# Swapping side chains in a minibinder against a HIT family hydrolase

The target is diadenosine tetraphosphate hydrolase, a HIT family hydrolase from Actinomycetota.

Target sequence: MFTTKEPHVDLAHYAAAMVLPPSTFSQIPQTEWIASNDVGFAIFDRFPVTEGHTLIISHRVIPTWWDATSSEQVGLMELVTQVKLILDGRFAPDGYNLGFNAGAAAGQTIDHLHIHLIPRRTGDVADPRGGVRYVIPERGNYLIEPTE

Starting binder: MSWKERFFRFLEEAAKRGVHINLKILLDQLESYVEEDDDDDVDEEEVEEAKEYAKEYVEKQNQ

All structures and binding outcomes here are computed predictions, and none has been measured in an experiment.

## F10E/G18Y

What happens when glutamate replaces binder Phe10, which rests on target Leu85 and Ile86, and tyrosine replaces loop residue Gly18, which grazes target Ser36 and Asn37?

The pair is predicted to weaken binding sharply and is dropped. No reliable bound arrangement emerges. A charge on a hydrophobic patch or a ring crowding the loop could each be responsible.

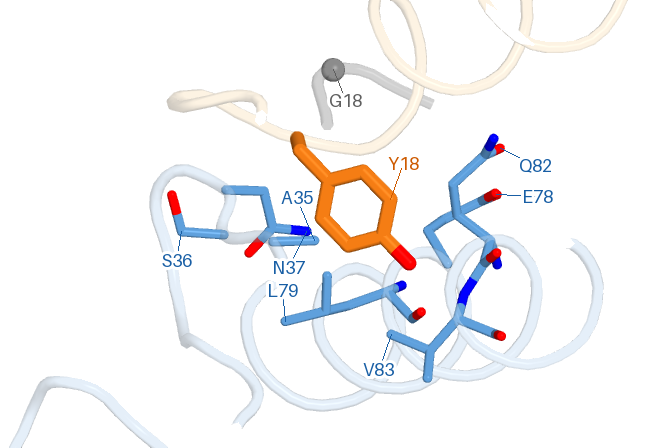
G18Y is laid onto the earlier design's pose near target Ser36, Asn37 and Leu79, with the old residue gray, the new one orange and target residues blue. Only one of the repeated predictions is pictured each time, with dashes for its possible hydrogen bonds; some don't hold up in repeat predictions, and the text doesn't count them.

## A14R/R17V

In the binder's first helix, Ala14 sits against target Gln82, while Arg17 forms a salt bridge with target Glu78, touches Thr81 and hydrogen-bonds to Gln82. How do arginine at 14 and valine at 17 compare?

They are predicted to weaken binding greatly, so the starting design stays. Arg14 still bonds to target Gln82, but Val17 offers only packing, and binder Phe10 loses target Leu85. The missing salt bridge and the bulk at 14 are both plausible causes.

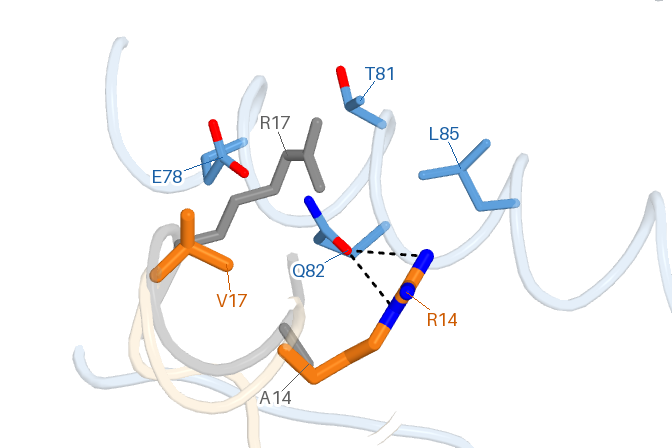
R17V and A14R are shown with target Glu78, Thr81, Gln82 and Leu85.

## H20K/N22P/E36R

Binder loop residues His20 and Asn22 pair backbone to backbone with target Ser36 and Ile34, respectively, and Asn22 also bonds to the backbone of target Thr31 and Trp33. Glu36, in the binder's second helix, skims target Gly89. What do lysine, proline and arginine do in their places?

This mutant is predicted to strengthen binding and becomes the best design so far. Lys20 keeps the backbone pairing, while Pro22 gives up the hydrogen bonds but still rests on target Ile34. Arg36 bonds to the backbone of target Asp88, Gly89 and Arg90. Arginine suits the exposed carbonyls at a helix end, which may explain the gain, though no swap is tested alone.

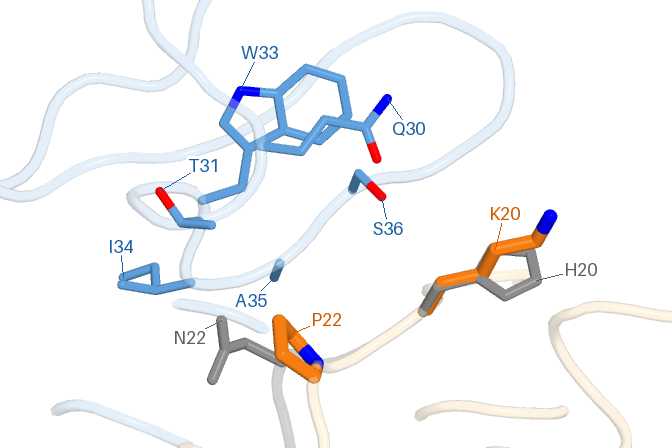
N22P and H20K are shown with target Thr31, Trp33, Ile34 and Ser36.

## A14S/P22W

Binder Ala14 lies against target Gln82, and Pro22 against target Ile34. What if they become serine and tryptophan?

Binding is predicted to weaken markedly, and neither swap is kept. Ser14 hydrogen-bonds to target Gln82 without packing against it, and Trp22 leaves target Ile34 for Gln30. The new contacts probably fail to replace two snug fits.

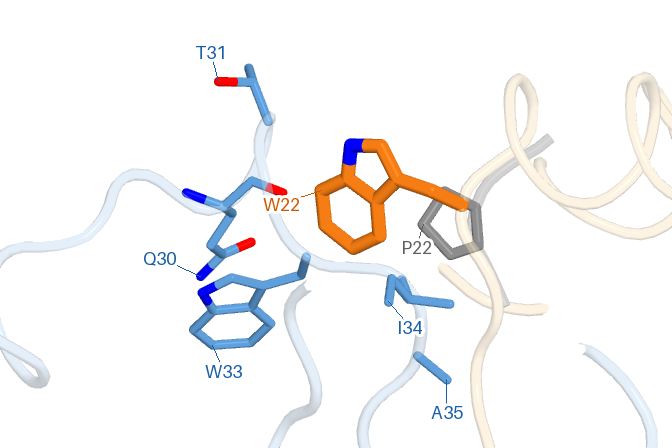
P22W is shown with target Gln30, Trp33 and Ile34.

## Y33R

Tyr33, in the binder's second helix, only brushes target Leu85 and Gly89. How does arginine fare there?

Predicted binding stays about level, so tyrosine remains. Arg33 settles on target Gly89 and binder Ile21 reaches target Ile86, but binder Arg17 loses its packing against target Glu78 and Thr81. Gains and losses may cancel.

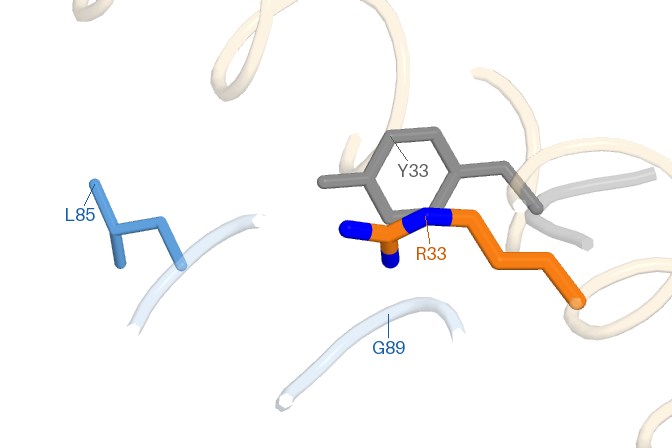
Y33R is shown with target Leu85 and Gly89.

## E13G

In the binder's first helix, Glu13 leans on target Leu85. What follows when glycine removes that side chain?

The swap is predicted to leave binding much the same and is not adopted. Gly13 just grazes target Gln82, and binder Ser32 gains a bond to the backbone of target Gly89. The glutamate seems to contribute little.

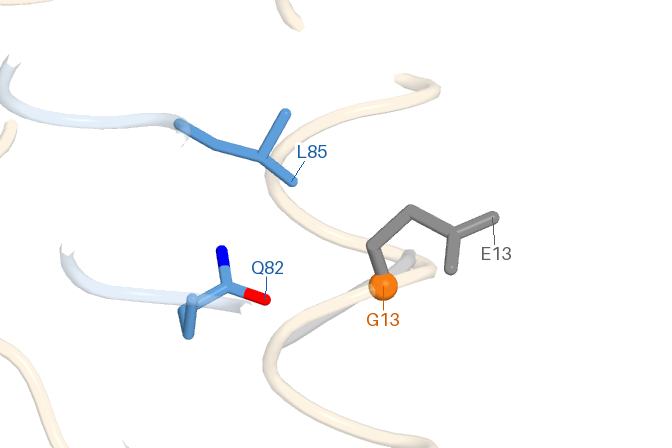
E13G is shown with target Gln82 and Leu85.

## P22A/Q29M

Binder Pro22 touches target Ile34, while Gln29, in the second helix, touches target Ile86 and bonds to the backbone of Leu85. What is the effect of alanine and methionine here?

Together they are predicted to weaken binding and are discarded. Ala22 restores a backbone bond with target Ile34, and Met29 lies against target Ile86 and Arg90. However, binder Phe10 loses its backbone bond to target Gln82, and Arg17 its packing against target Glu78. Y33R tolerates the same losses, so the contacts leave this result unexplained; proline's rigidity may matter.

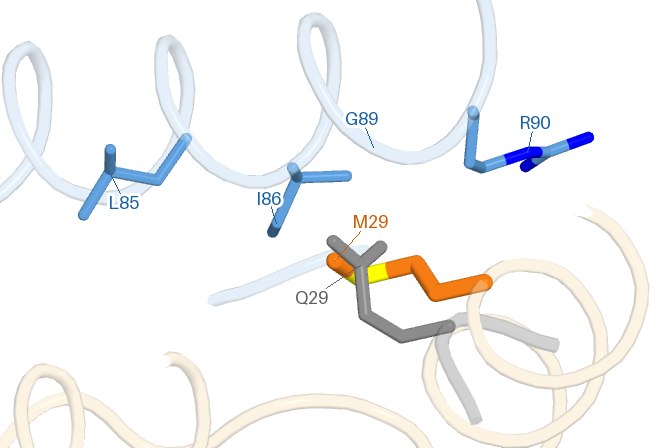
Q29M is shown with target Leu85, Ile86 and Arg90.

## R9E/Q29L

Arg9, in the binder's first helix, has no lasting target contact, whereas Gln29 meets target Leu85 and Ile86. What comes of glutamate at 9 and leucine at 29?

The combination is predicted to strengthen binding, and both swaps join the best design so far. Leu29 rests on target Gly89, binder Phe10 adds packing against target Gln82, and Glu9 stays clear of the target. Leucine may cover the exposed backbone at the glycine well, although the charge reversal could also help indirectly.

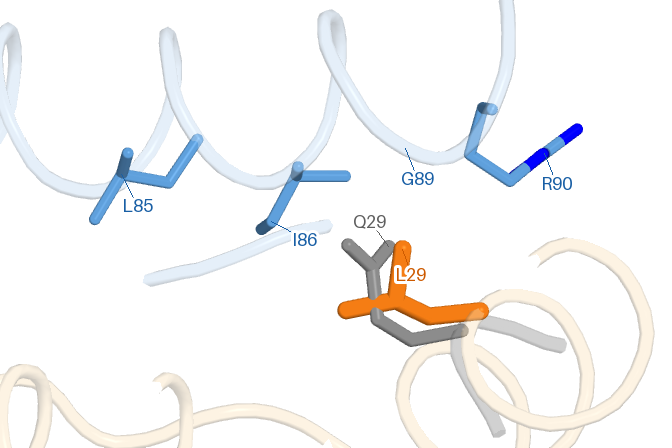
Q29L is shown with target Leu85, Ile86 and Gly89.

## E13I/L29Y/Y33L

Binder Glu13 now skims target Gln82 and Leu85, while Leu29 and Tyr33 both lie on target Gly89. How does a mutant with isoleucine, tyrosine and leucine at these positions behave?

It is predicted to weaken binding substantially and is set aside. Tyr29 contacts target Ile86 and Gly89, while Ile13 and Leu33 hardly reach the target. These contacts do not explain so large a drop, though tyrosine may be too bulky at 29.

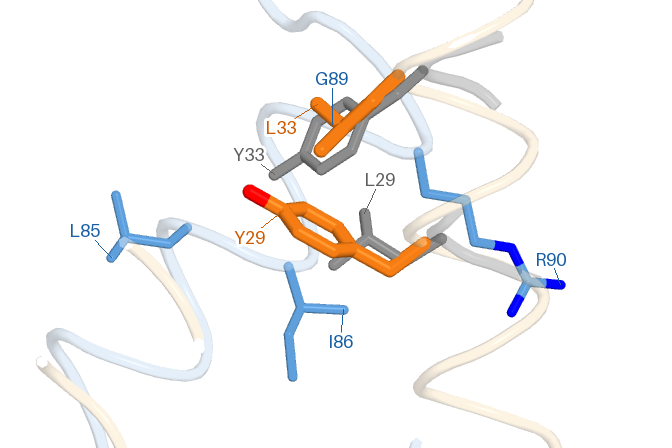
L29Y and Y33L are shown with target Leu85, Ile86 and Gly89.

## V19N/I21M/I25F

In the binder's loop, Val19 nestles against target Leu79 and Gln82, and Ile21 brushes target Ile34, Ala35 and Gln82. Ile25, in the second helix, spans target Ile34 and Ile86. What if they become asparagine, methionine and phenylalanine?

The swaps are predicted to weaken binding severely, and none is retained. The binder can no longer be placed with confidence. Burying a polar amide at 19 may be costly, and the other two side chains may fit poorly.

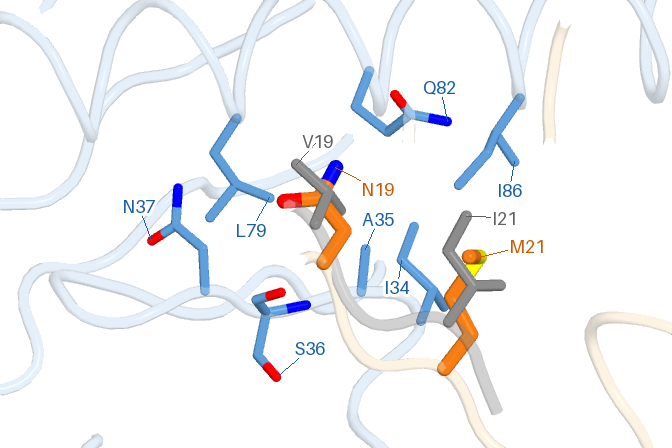
V19N and I21M are shown with target Ile34, Leu79, Gln82 and Ile86.

## E13S

Binder Glu13 makes only glancing contact with target Gln82 and Leu85. What does serine do instead?

This single swap is predicted to strengthen binding and is carried forward. Ser13 hydrogen-bonds to target Gln82, while the backbone of binder Phe10 stops doing so. Since glycine makes little difference in an earlier design, the benefit probably comes from the hydroxyl more than from removing the charge.

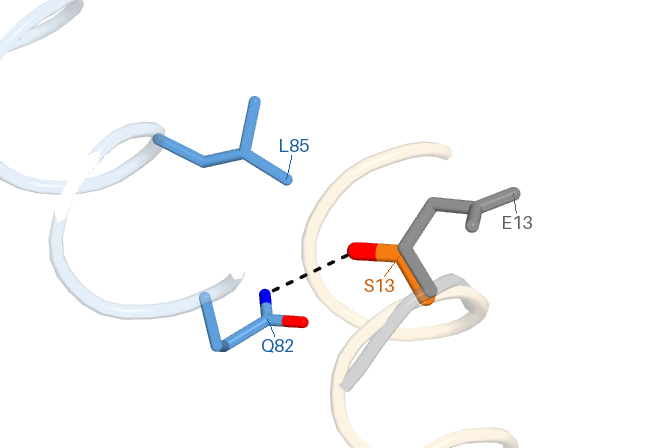
E13S is shown with target Gln82 and Leu85.

## F10I/I25V/D40T

Binder Phe10 covers target Gln82, Leu85 and Ile86, Ile25 touches target Ile34 and Ile86, and loop residue Asp40 has no stable target partner. How do isoleucine, valine and threonine compare?

Binding is predicted to weaken, so the best design so far stands. Ile10 keeps target Leu85 and Ile86 but trades packing against Gln82 for a backbone bond. Val25 retains only target Ile34, and binder Arg17 loses its bond to target Gln82. The smaller side chains may underfill the hydrophobic patch.

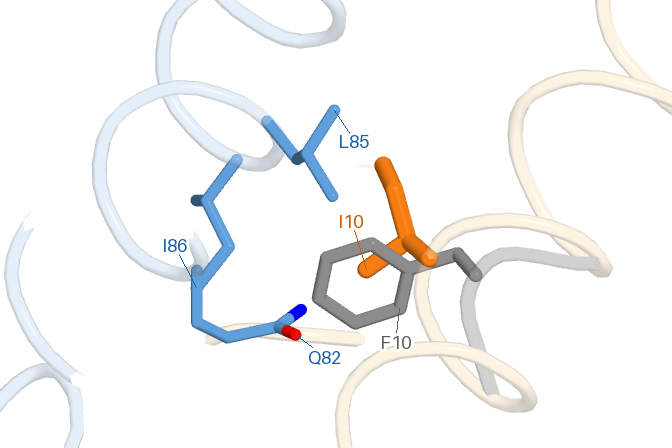
F10I is shown with target Gln82, Leu85 and Ile86.

## F8Y/I25V/Y33L

Phe8, in the binder's first helix, makes no regular target contact, Ile25 bridges target Ile34 and Ile86, and Tyr33 now grazes target Leu85 and Gly89. What happens with tyrosine, valine and leucine, respectively?

Little changes in predicted binding, and the swaps are left out. Val25 reaches both target isoleucines, Leu33 lies on target Gly89, and Tyr8 stays off the interface. Preserved hydrophobic packing probably accounts for the tolerance.

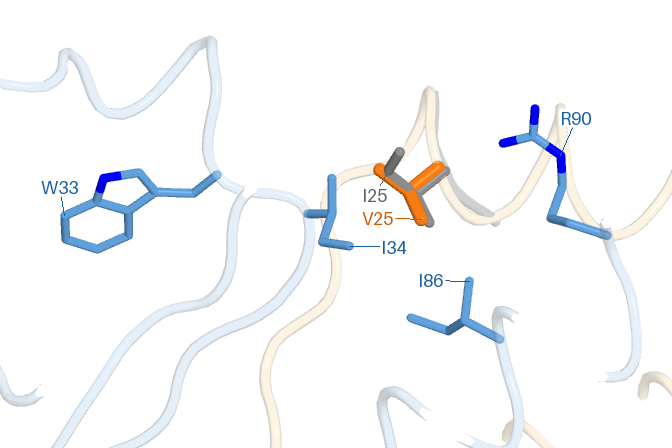
I25V is shown with target Trp33, Ile34, Ile86 and Arg90.

## I25V

What does valine alone do in place of binder Ile25, between target Ile34 and Ile86?

Predicted binding is essentially unchanged, and isoleucine stays. Val25 keeps both contacts, so the extra carbon appears dispensable. This suggests that the loss with F10I/I25V/D40T involves its other swaps, more likely F10I at the interface.

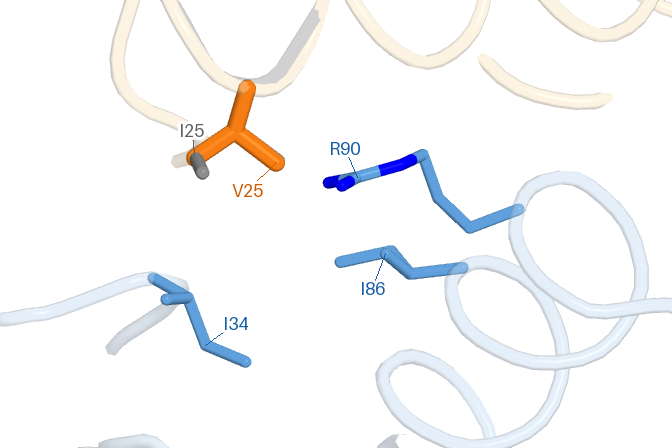
I25V is shown with target Ile34, Ile86 and Arg90.

## K16E/I25V

Lys16, in the binder's first helix, has no consistent target partner, while Ile25 meets target Ile34 and Ile86. What if glutamate at 16 accompanies valine at 25?

The mutant is predicted to bind about as well and is not taken up. Val25 holds both contacts and Glu16 makes no lasting ones, so charge at 16 seems unimportant.

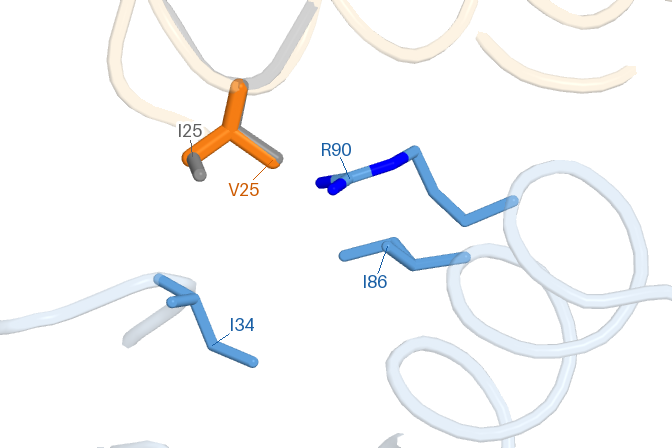
I25V appears beside target Ile34, Ile86 and Arg90.

## F8Y/I25V/K55Y

Binder Phe8 and third-helix Lys55 lack steady target contacts, unlike Ile25 on target Ile34 and Ile86. How do tyrosines at 8 and 55 combine with valine at 25?

They are predicted to have little net effect on binding, and none is kept. Val25 packs as before, and neither tyrosine engages the target. Binder Arg17 loses its salt bridge to target Glu78, suggesting that this bridge alone is not decisive.

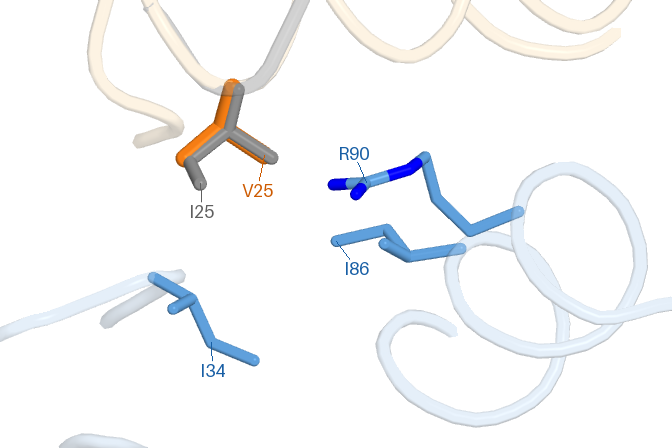
I25V is drawn among target Ile34, Ile86 and Arg90.

## S13L/R17H/D28S

Binder Ser13 bonds to target Gln82, Arg17 engages target Glu78, Thr81 and Gln82, and second-helix Asp28 rests against target Arg90. What results from leucine, histidine and serine in their places?

These swaps are predicted to weaken binding greatly and are dropped. All three new residues make only faint contact, and binder Phe10 and Ala14 also lose their hold on target Gln82. The loss of this network around Gln82 is a likely cause, though the swaps' shares cannot be separated.

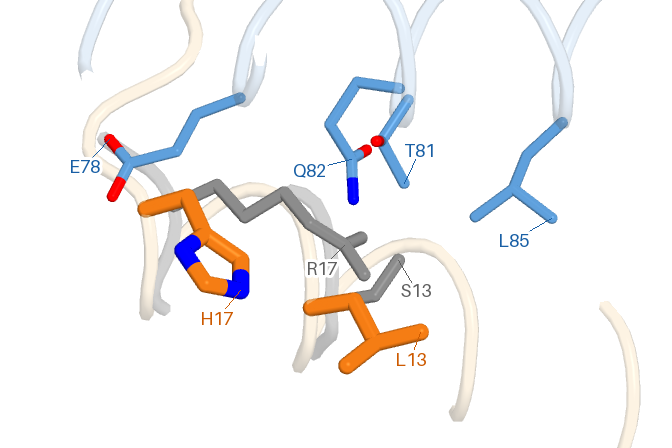
R17H and S13L are shown with target Glu78, Thr81, Gln82 and Leu85.

## The final design and what the target wants

The best design overall carries R9E/E13S/H20K/N22P/Q29L/E36R and is predicted to bind far more strongly than the start, with a confidently modelled interface.

Final binder: MSWKERFFEFLESAAKRGVKIPLKILLDLLESYVERDDDDDVDEEEVEEAKEYAKEYVEKQNQ

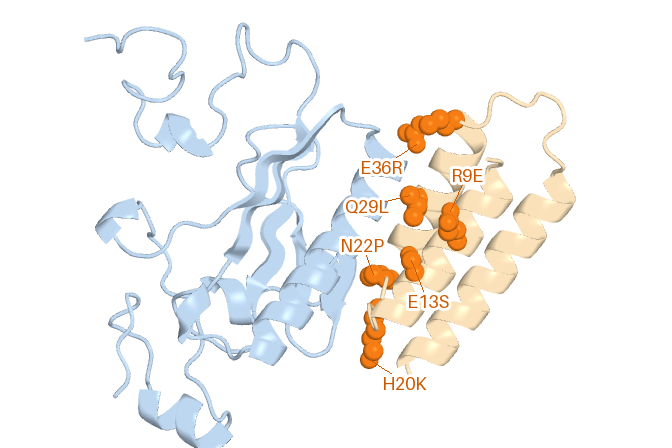
The final complex has the target pale blue and the binder pale orange, with side chains that differ from the start as orange spheres.

The predictions favor a binder that surrounds target Gln82, using an aromatic Phe10 that also covers target Leu85 and Ile86, a small hydrogen-bonding Ser13, a compact Ala14, and a long Arg17 that reaches target Glu78 and Thr81. Of the retained swaps, only E13S is shown to help on its own.

They also favor modest hydrophobic side chains: Val19 against target Leu79, and Ile21, Pro22 and isoleucine or valine at 25 over target Ile34 and Ile86. Binder position 20 pairs with target Ser36 through its backbone. Along the second helix, Asp28 meets target Arg90, Leu29 covers target Gly89, and Arg36 bonds to that glycine's backbone. Binder positions 8, 16, 33 and 55 appear tolerant.

The swaps to avoid, all judged from combined mutants, are those that put charge or a smaller side chain at 10, polarity at 19, a shorter residue at 17, or much more bulk at 14, 18, 22, 25 or 29.